# Fitting an antibody Fv to a polymer-forming cytoskeletal protein

The surface covered by this binder was a patch of β-strands and adjoining loops, where acidic and basic side chains lay among polar and hydrophobic ones. It belonged to a polymer-forming cytoskeletal protein from Alphaproteobacteria. All structures and binding effects described here were computed, and experiments might show something different.

Target sequence: MSEITYISKEVSVEGVLEADDLKVVVAGSFSGNINANEVILEEGSRFDGEVDARIIVIEGELKGKVKSYQLKVSETARVDGELQTNSIEVASGAEIAGSISRVS

Starting Fv: VH: EVQLQQSGPELVRPGASMKISCKASGYSLPYTRFNWVKQSHGKNLEWIGLIREKNGKPSYNQKFKGKATLTVDKSSSTAYMELLSLTSEDSAVYYCARQNYDNYKPDVELYWGQGTTLTVSS VL: QAVVTQESALTTSPGETVTLTCRSSTGAIDELSILNWVQEKPDHLFTGLIGGVSKRVPGVPARFSGSLIGDKAALTITGAQTEDEAIYFCALRYGSHWVFGGGTKLTVL

The predicted pose of the binder on its target:
Amino acid sequence: MSEITYISKEVSVEGVLEADDLKVVVAGSFSGNINANEVILEEGSRFDGEVDARIIVIEGELKGKVKSYQLKVSETARVDGELQTNSIEVASGAEIAGSISRVS
Amino acid sequence: EVQLQQSGPELVRPGASMKISCKASGYSLPYTRFNWVKQSHGKNLEWIGLIREKNGKPSYNQKFKGKATLTVDKSSSTAYMELLSLTSEDSAVYYCARQNYDNYKPDVELYWGQGTTLTVSS
Amino acid sequence: QAVVTQESALTTSPGETVTLTCRSSTGAIDELSILNWVQEKPDHLFTGLIGGVSKRVPGVPARFSGSLIGDKAALTITGAQTEDEAIYFCALRYGSHWVFGGGTKLTVL
């Protein structure tokens, strides 16, 4: 059983979330930094800041920086920023503005 | 290359406490952690917990809460495990196992210490 | 309460190919799973073999390979050697917790 930190749709959080071995799901709004094993930004979510996780799935809006091993950008995603990852999957319909670089 | 050196074997009395050290050489990454593992008679391995080198924050297996206390000295890259209120059931070989880890570089390998034999005499 | 299941014992012969498996009670093991294959030889000598599904630790002989077979992780020894006689553990990480399998005793006759 994996532990999940869920930030619900009506919630706005500002700060630092250190959950380095856990799964974080953001349905609401988050401004700041997230560190986790897996982060899912659900459709309708808004994230502004820096997310650092092994696995990141973006279905909502992200502005800022991403650092990951694996990044999935879903068809509903709207991303503006710097994406640094080892591998990336971008679905048809996703919008990305900014840069994508591979981690060496 | 990461090398781990654990403190030597211990013989202790029931009810005592003891502390095992695990010193690492080599580089560290942002998410480096030391895991502690108990090997009981036979071949069973149980994860006791981990200590994060960066911030000294531990995570414990619920079974070992109250039995084990984990700390780390970041400056010397040395992890410690203190075992409390020892009984014969605590007699085992204890290992540290280090992950040198970063989220975007999946070096998820465990580097093992040589083990520390603990004998709790009756 | 995750449980990691491995074969308790397997026997092979020098030159043969043998496959050890590792199953998680919580679901399928996939390419994103955090797992390790570890070899234990006499005098409690633990050596990491595979990190993740298939990443061979530097210095580990090429005859050791990791893969997925259905829902399970697999460790394959292609052309087993007599020195490969050992206990092989699979460890899976769930959140911050590592769970070890019971280990597979491999005998090479």

Binder residues carry the label VH or VL and are numbered sequentially along each chain, without an antibody numbering scheme. Unlabelled residues belong to the target.

At the start, VH R33, VH R52 and VL R93 faced the acidic loop containing D20 and D21. CDR-H3 lay across the strands, with VH N103 beside N35 and D52, and VH Y104 against K67, S68 and V103. CDR-L1 met R54 and I55. Each candidate was made from the incumbent, the best design up to that point, and compared with it.

## The light chain at D21, R54 and I55

Substituting R to K at VL position 93 left the ranking about the same. Lysine kept the salt bridge to D21, suggesting that either positive side chain could serve, although VH Y31 lost its hydrogen bonds to N35 and D52. The starting design remained the incumbent.

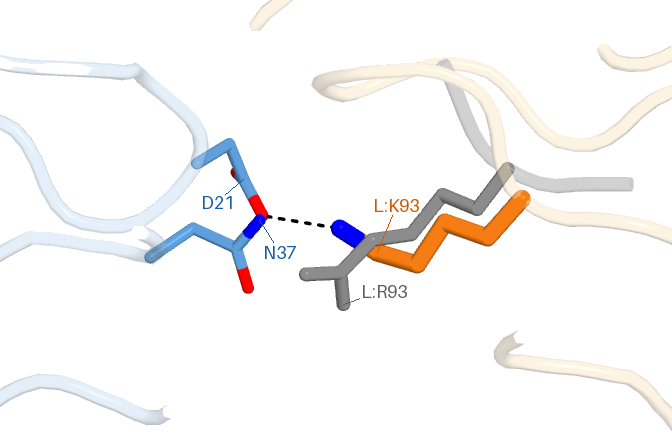
R to K at VL position 93 near D21 and N37, with the old side chain gray, the new one orange and target residues blue. Here and below, any dashes link polar atoms that lie close in one sampled model; the description keeps to bonds found in a majority of the models.

With L to Y at VL position 32, the candidate ranked lower. Leucine had rested against I55 while its backbone hydrogen-bonded to R54. The variant could not be placed reliably on the target, so its contacts were unknown.

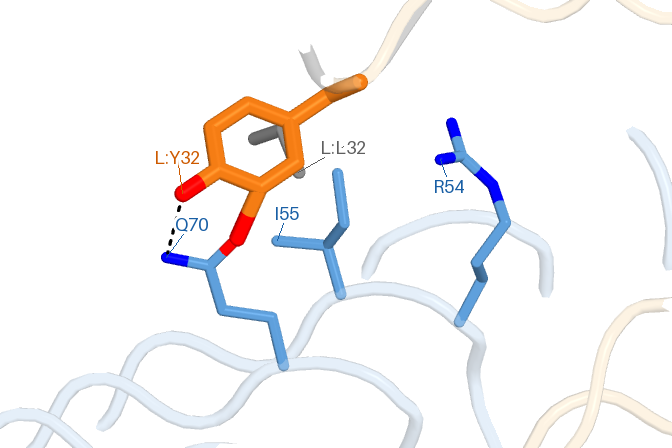
L to Y at VL position 32, with R54, I55 and Q70.

L to W at VL position 32 was predicted to weaken binding greatly. Again no dependable binding geometry emerged. Both aromatic side chains may have been too bulky for leucine's place beside I55, and leucine stayed.

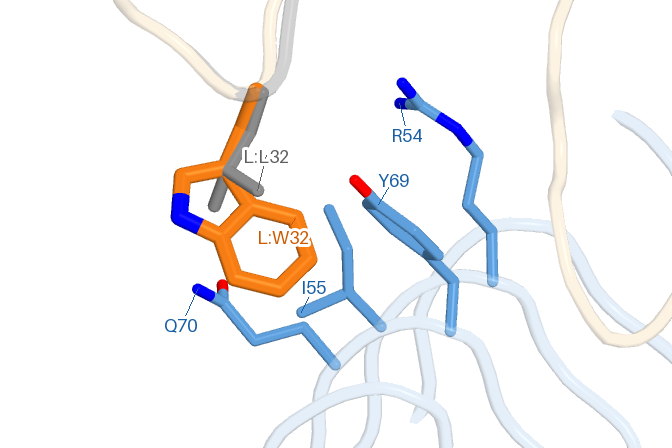
L to W at VL position 32, laid onto the earlier design's pose beside R54, I55, Y69 and Q70.

## The heavy chain between D20 and the strands

A candidate combining N to R at VH position 103 with T to F at VL position 26 ranked about level with the incumbent and was not adopted. The asparagine's hydrogen bonds to the N35 and D52 side chains gave way to salt bridges with D20 and D52. VH Y104 gained a hydrogen bond to D52, while VH Y31 lost its bonds to N35 and D52, so gains and losses may have cancelled. Neither residue at VL position 26 touched the target consistently.

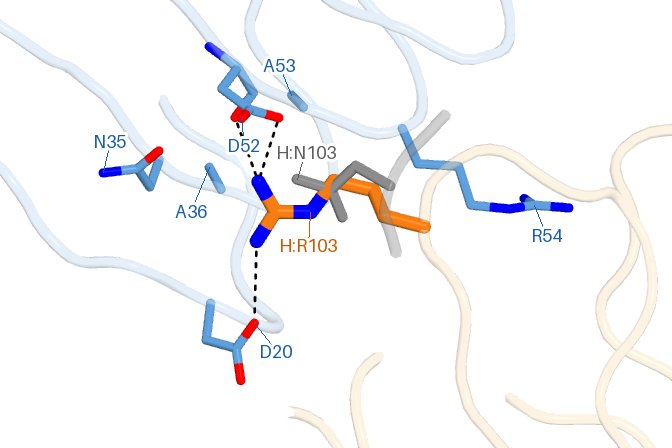
N to R at VH position 103, among D20, N35, D52 and R54.

For R to K at VH position 52 together with Y to F at VH position 104, the predicted effect was strongly negative. The arginine had paired with D20 and D21, and the tyrosine had lain against K67, S68 and V103. Both substitutions were chemically conservative, but the variant's placement was uncertain and the loss could not be assigned to either alone.

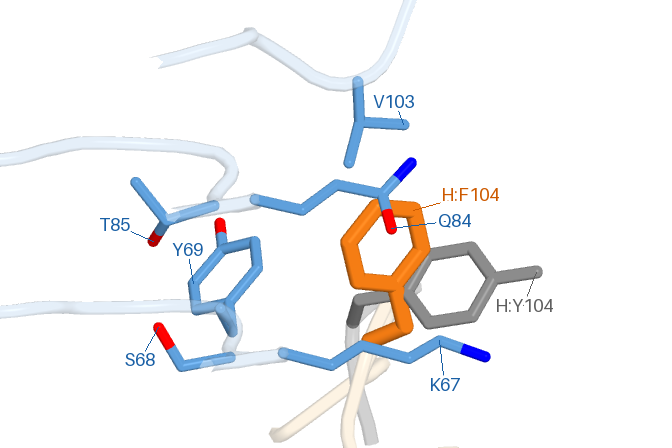
Y to F at VH position 104, near K67, S68, Y69 and V103.

N to F at VH position 103 was predicted to be harmful. No trustworthy arrangement of the complex was found, but a phenyl ring cannot reproduce asparagine's hydrogen bonds to N35 and D52, which offered a plausible reason.

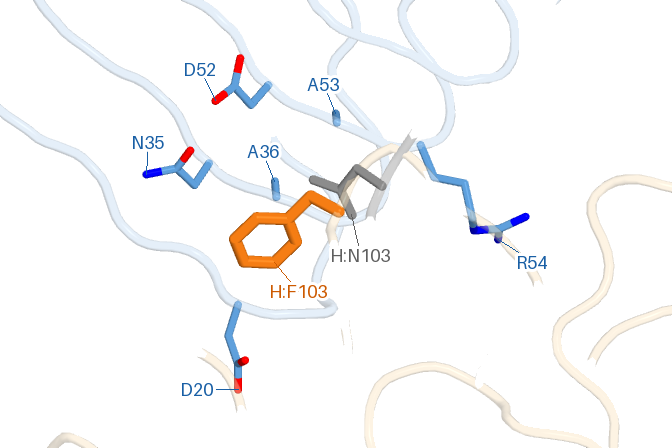
N to F at VH position 103, with D20, N35, D52 and R54.

Y to R at VH position 31 ranked higher and gave a new incumbent. Tyrosine had hydrogen-bonded to N35 and D52. Arginine kept a bond to N35 and turned to D20, forming a salt bridge and a hydrogen bond to its backbone, while VH N103 gained a bond to the backbone of A36. Placing a positive charge beside the acidic loop probably helped.

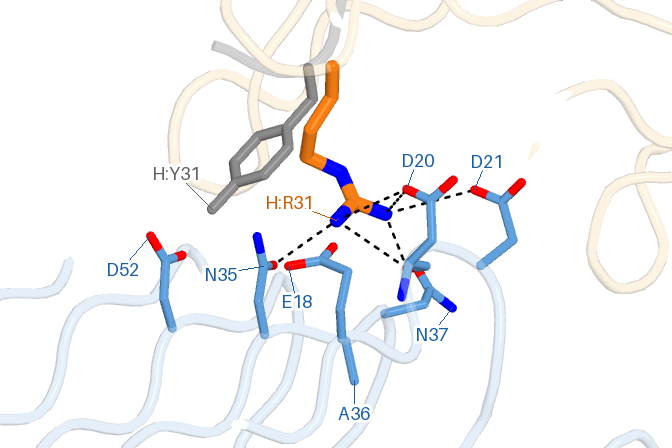
Y to R at VH position 31, near D20, D21, N35 and D52.

The candidate carrying N to L at VH position 103 ranked lower. Leucine, similar to asparagine in size, still fitted against D52, A53 and R54 but gave up the hydrogen bonds to N35, A36 and D52. New contacts from VH Y104 to D52 and from VL L32 to Y69 apparently did not compensate. Filling this polar site seemed insufficient without hydrogen bonding.

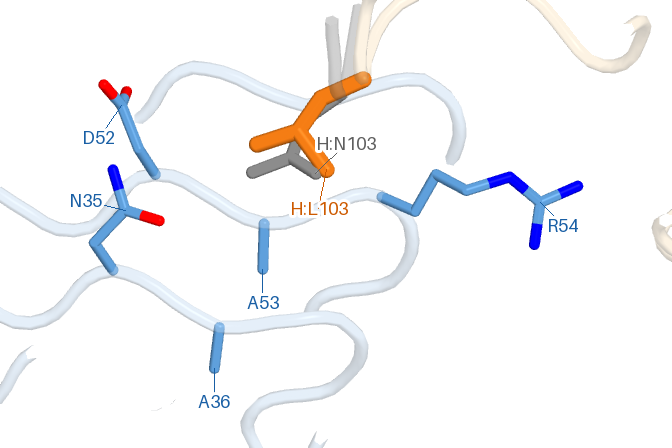
N to L at VH position 103, beside N35, A36, D52, A53 and R54.

N to R at VH position 103, this time alone, was predicted to strengthen binding and was carried forward. Arginine preserved the hydrogen bonds to N35 and the backbones of A36 and D52, reached the backbone of D20, and formed salt bridges with both aspartates. Its long side chain and charged, hydrogen-donating tip thus linked the loop to the strands. VH Y104 also bonded to D52 and the VH K105 backbone to R54, although VH R31 let go of N35.

The earlier candidate with this arginine had carried VH Y31 and VL F26. Either difference could have accounted for its unchanged rank, so a substitution's value appeared to depend on its background.

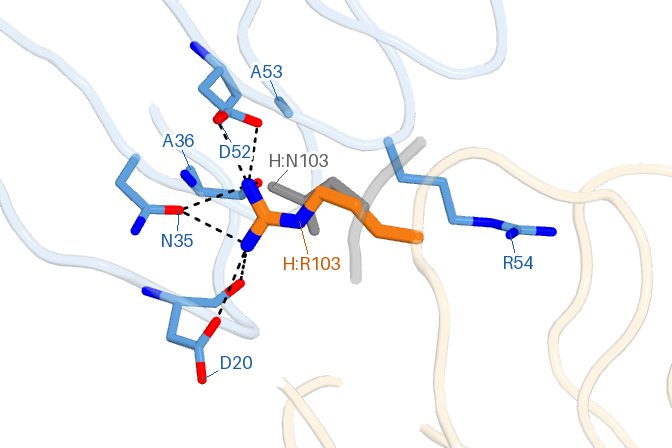
N to R at VH position 103, surrounded by D20, N35, A36, D52, A53 and R54.

## CDR-H3 and its neighbours around D52, R54 and Y69

Pairing P to N at VH position 106 with I to L at VL position 34 had a positive predicted effect, and both entered the incumbent. Asparagine kept proline's contact with Y69 and added a hydrogen bond to R54. Leucine only grazed R54, where isoleucine had sat more closely, and the VH K105 backbone lost its bond to that residue. The new hydrogen bond was a possible source of the gain, but neither substitution was tested separately.

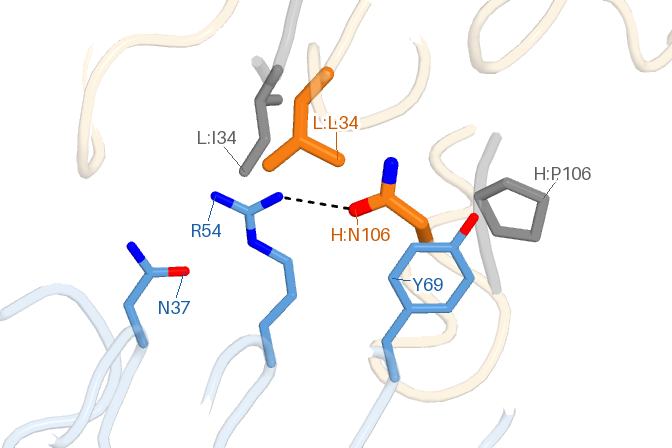
P to N at VH position 106 and I to L at VL position 34, with N37, R54 and Y69.

R to D at VH position 103 ranked far lower. The binder shifted, the arginine's network was replaced by a salt bridge to K67, and VH R31 lost its pairing with D20, although VH R52 gained one. Repulsion from D20 and D52 probably drove the new aspartate away.

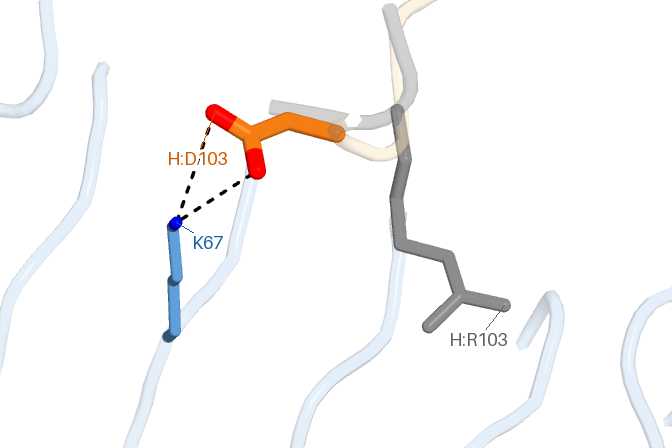
R to D at VH position 103 beside K67, with the old binder laid onto the new pose.

Q to E at VH position 99 was predicted to be helpful and was kept. Neither residue made lasting contact with the target, so the contacts did not explain the improvement.

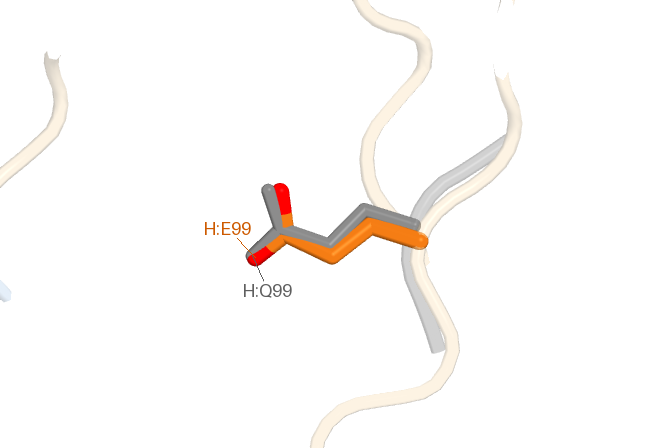
Q to E at VH position 99, with no target residue close enough to be drawn.

With R to N at VH position 103, predicted binding weakened sharply. Asparagine still hydrogen-bonded to A36 and D52, but it lacked the salt bridges and the bonds to N35 and the D20 backbone. VH R31 picked up N35 and VH R52 picked up D20 without rescuing the candidate. Arginine's charge and reach appeared to matter in this background, and it stayed.

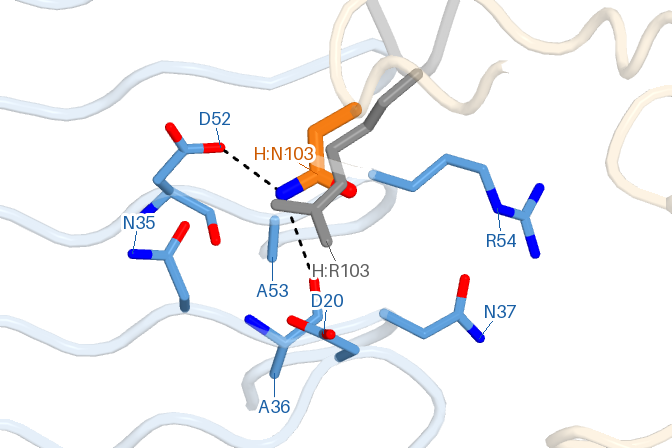
R to N at VH position 103, among D20, N35, A36, D52 and R54.

## The flanks at D21 and Y69

Combining R to Q at VH position 33 with L to F at VL position 32 gave a candidate that ranked far lower. Glutamine only brushed D21, where arginine had formed a salt bridge. Phenylalanine retained the backbone bond to R54 and the contacts with Y69 and Q70, but exchanged I55 for S87. Among other rearrangements, VH R103 lost its salt bridge to D20. Poorer charge pairing and aromatic bulk could both have contributed.

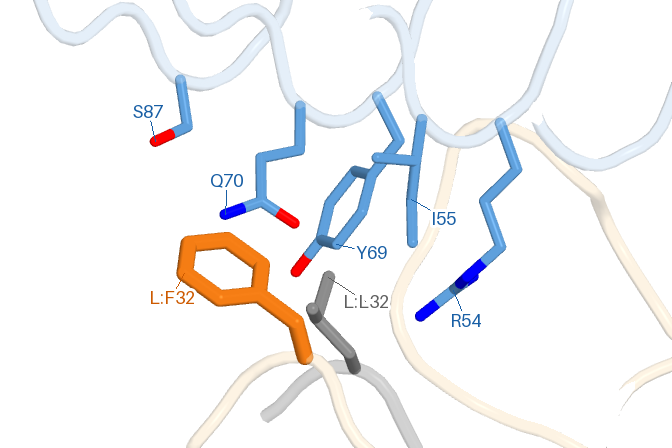
L to F at VL position 32, with R54, I55, Y69, Q70 and S87.

K to W at VH position 105 was predicted to be very harmful. Lysine had hardly reached Y69, whereas tryptophan lay against N86 and hydrogen-bonded to the backbone of S104, the target's terminal residue. These added contacts left the loss unexplained.

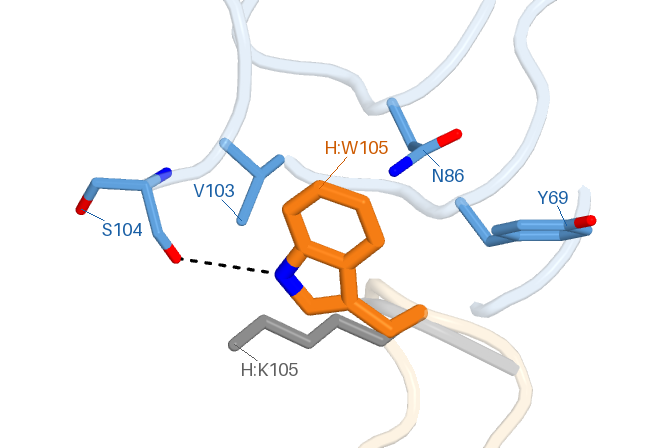
K to W at VH position 105, near Y69, N86, V103 and S104.

E to Y at VL position 31 had a negative predicted effect. Both side chains made only glancing contact with Y69, so the interface offered no clear reason.

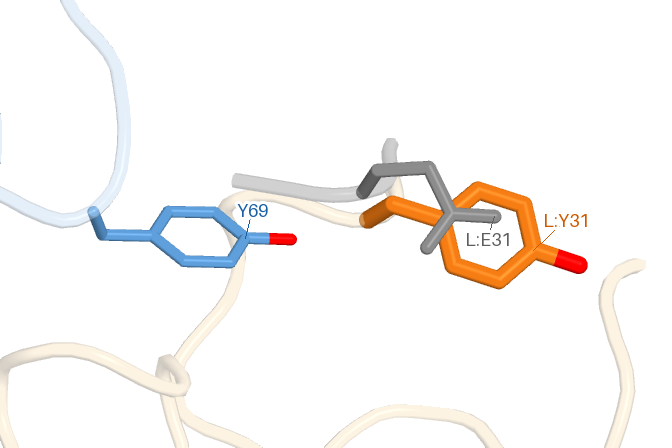
E to Y at VL position 31, beside Y69.

## Contacts at D52, R54 and D21

Y to F at VH position 104, on its own, ranked lower. The ring remained against D52, K67 and S68, but the hydrogen bond to D52 and the contact with V103 disappeared. Neighbouring VH R103 also lost its salt bridge to D52 and its bond to the D20 backbone, suggesting that the tyrosine hydroxyl helped organize the surrounding network.

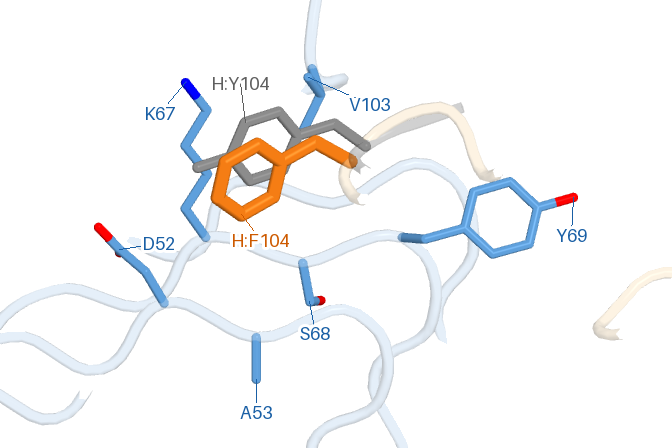
Y to F at VH position 104, with D52, K67, S68 and V103.

L to F at VL position 34 with S to D at VL position 96 was predicted to weaken binding, and neither was kept. Leucine and phenylalanine both rested against R54 in this comparison. Serine had sat beside D21, and aspartate brought a like charge close to it. VH R103 also lost its bond to the D20 backbone, and VL L32 its contact with Q70. Repulsion was a likely contributor, though the pair did not isolate it.

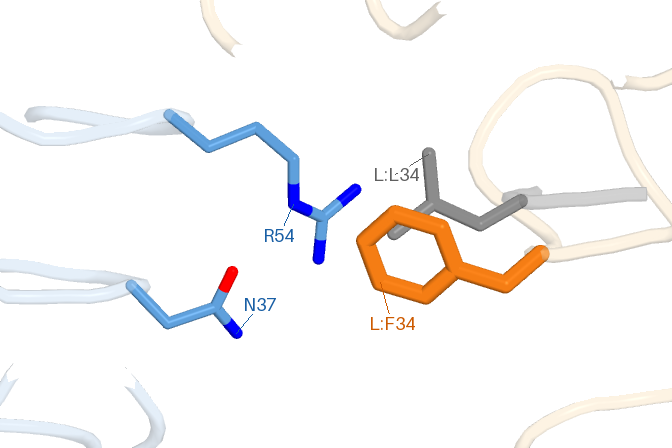
L to F at VL position 34, near N37 and R54.

## The whole interface

The best design was the incumbent established by Q to E at VH position 99, and it ranked far higher than the start, with a confidently modelled interface. It also carried Y to R at VH position 31, N to R at VH position 103, P to N at VH position 106 and I to L at VL position 34.

Final Fv: VH: EVQLQQSGPELVRPGASMKISCKASGYSLPRTRFNWVKQSHGKNLEWIGLIREKNGKPSYNQKFKGKATLTVDKSSSTAYMELLSLTSEDSAVYYCARENYDRYKNDVELYWGQGTTLTVSS VL: QAVVTQESALTTSPGETVTLTCRSSTGAIDELSLLNWVQEKPDHLFTGLIGGVSKRVPGVPARFSGSLIGDKAALTITGAQTEDEAIYFCALRYGSHWVFGGGTKLTVL

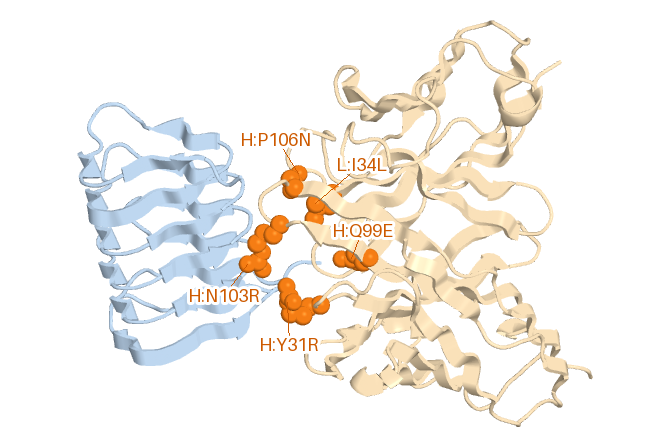
The whole final complex, with the target pale blue, the binder pale orange and side chains that differ from the start as orange spheres.

The predictions favored a polar centre built on arginine at VH position 103, spanning D20 and D52 and hydrogen-bonding to the target backbone. Beside it they favored tyrosine at VH position 104, with its ring against K67 and S68 and its hydroxyl available to D52. Around D21 they favored positive charge, supplied by VH R33, VH R52 and VL R93, where lysine was also tolerated at the VL position.

Along R54, I55 and Y69, the preferred combination was leucine at VL positions 32 and 34 with asparagine at VH position 106. Arginine at VH position 31 and glutamate at VH position 99 were each predicted to help when introduced, although neither was among the final design's steady contacts.

The predictions disfavored hydrophobic or acidic residues at VH position 103, removal of the VH Y104 hydroxyl, and aromatic residues at VL position 32. Tryptophan at VH position 105 and tyrosine at VL position 31 were also disfavored, for unclear reasons. Less certainly, because the evidence came from paired substitutions, they argued against removing positive charge or adding negative charge near D21.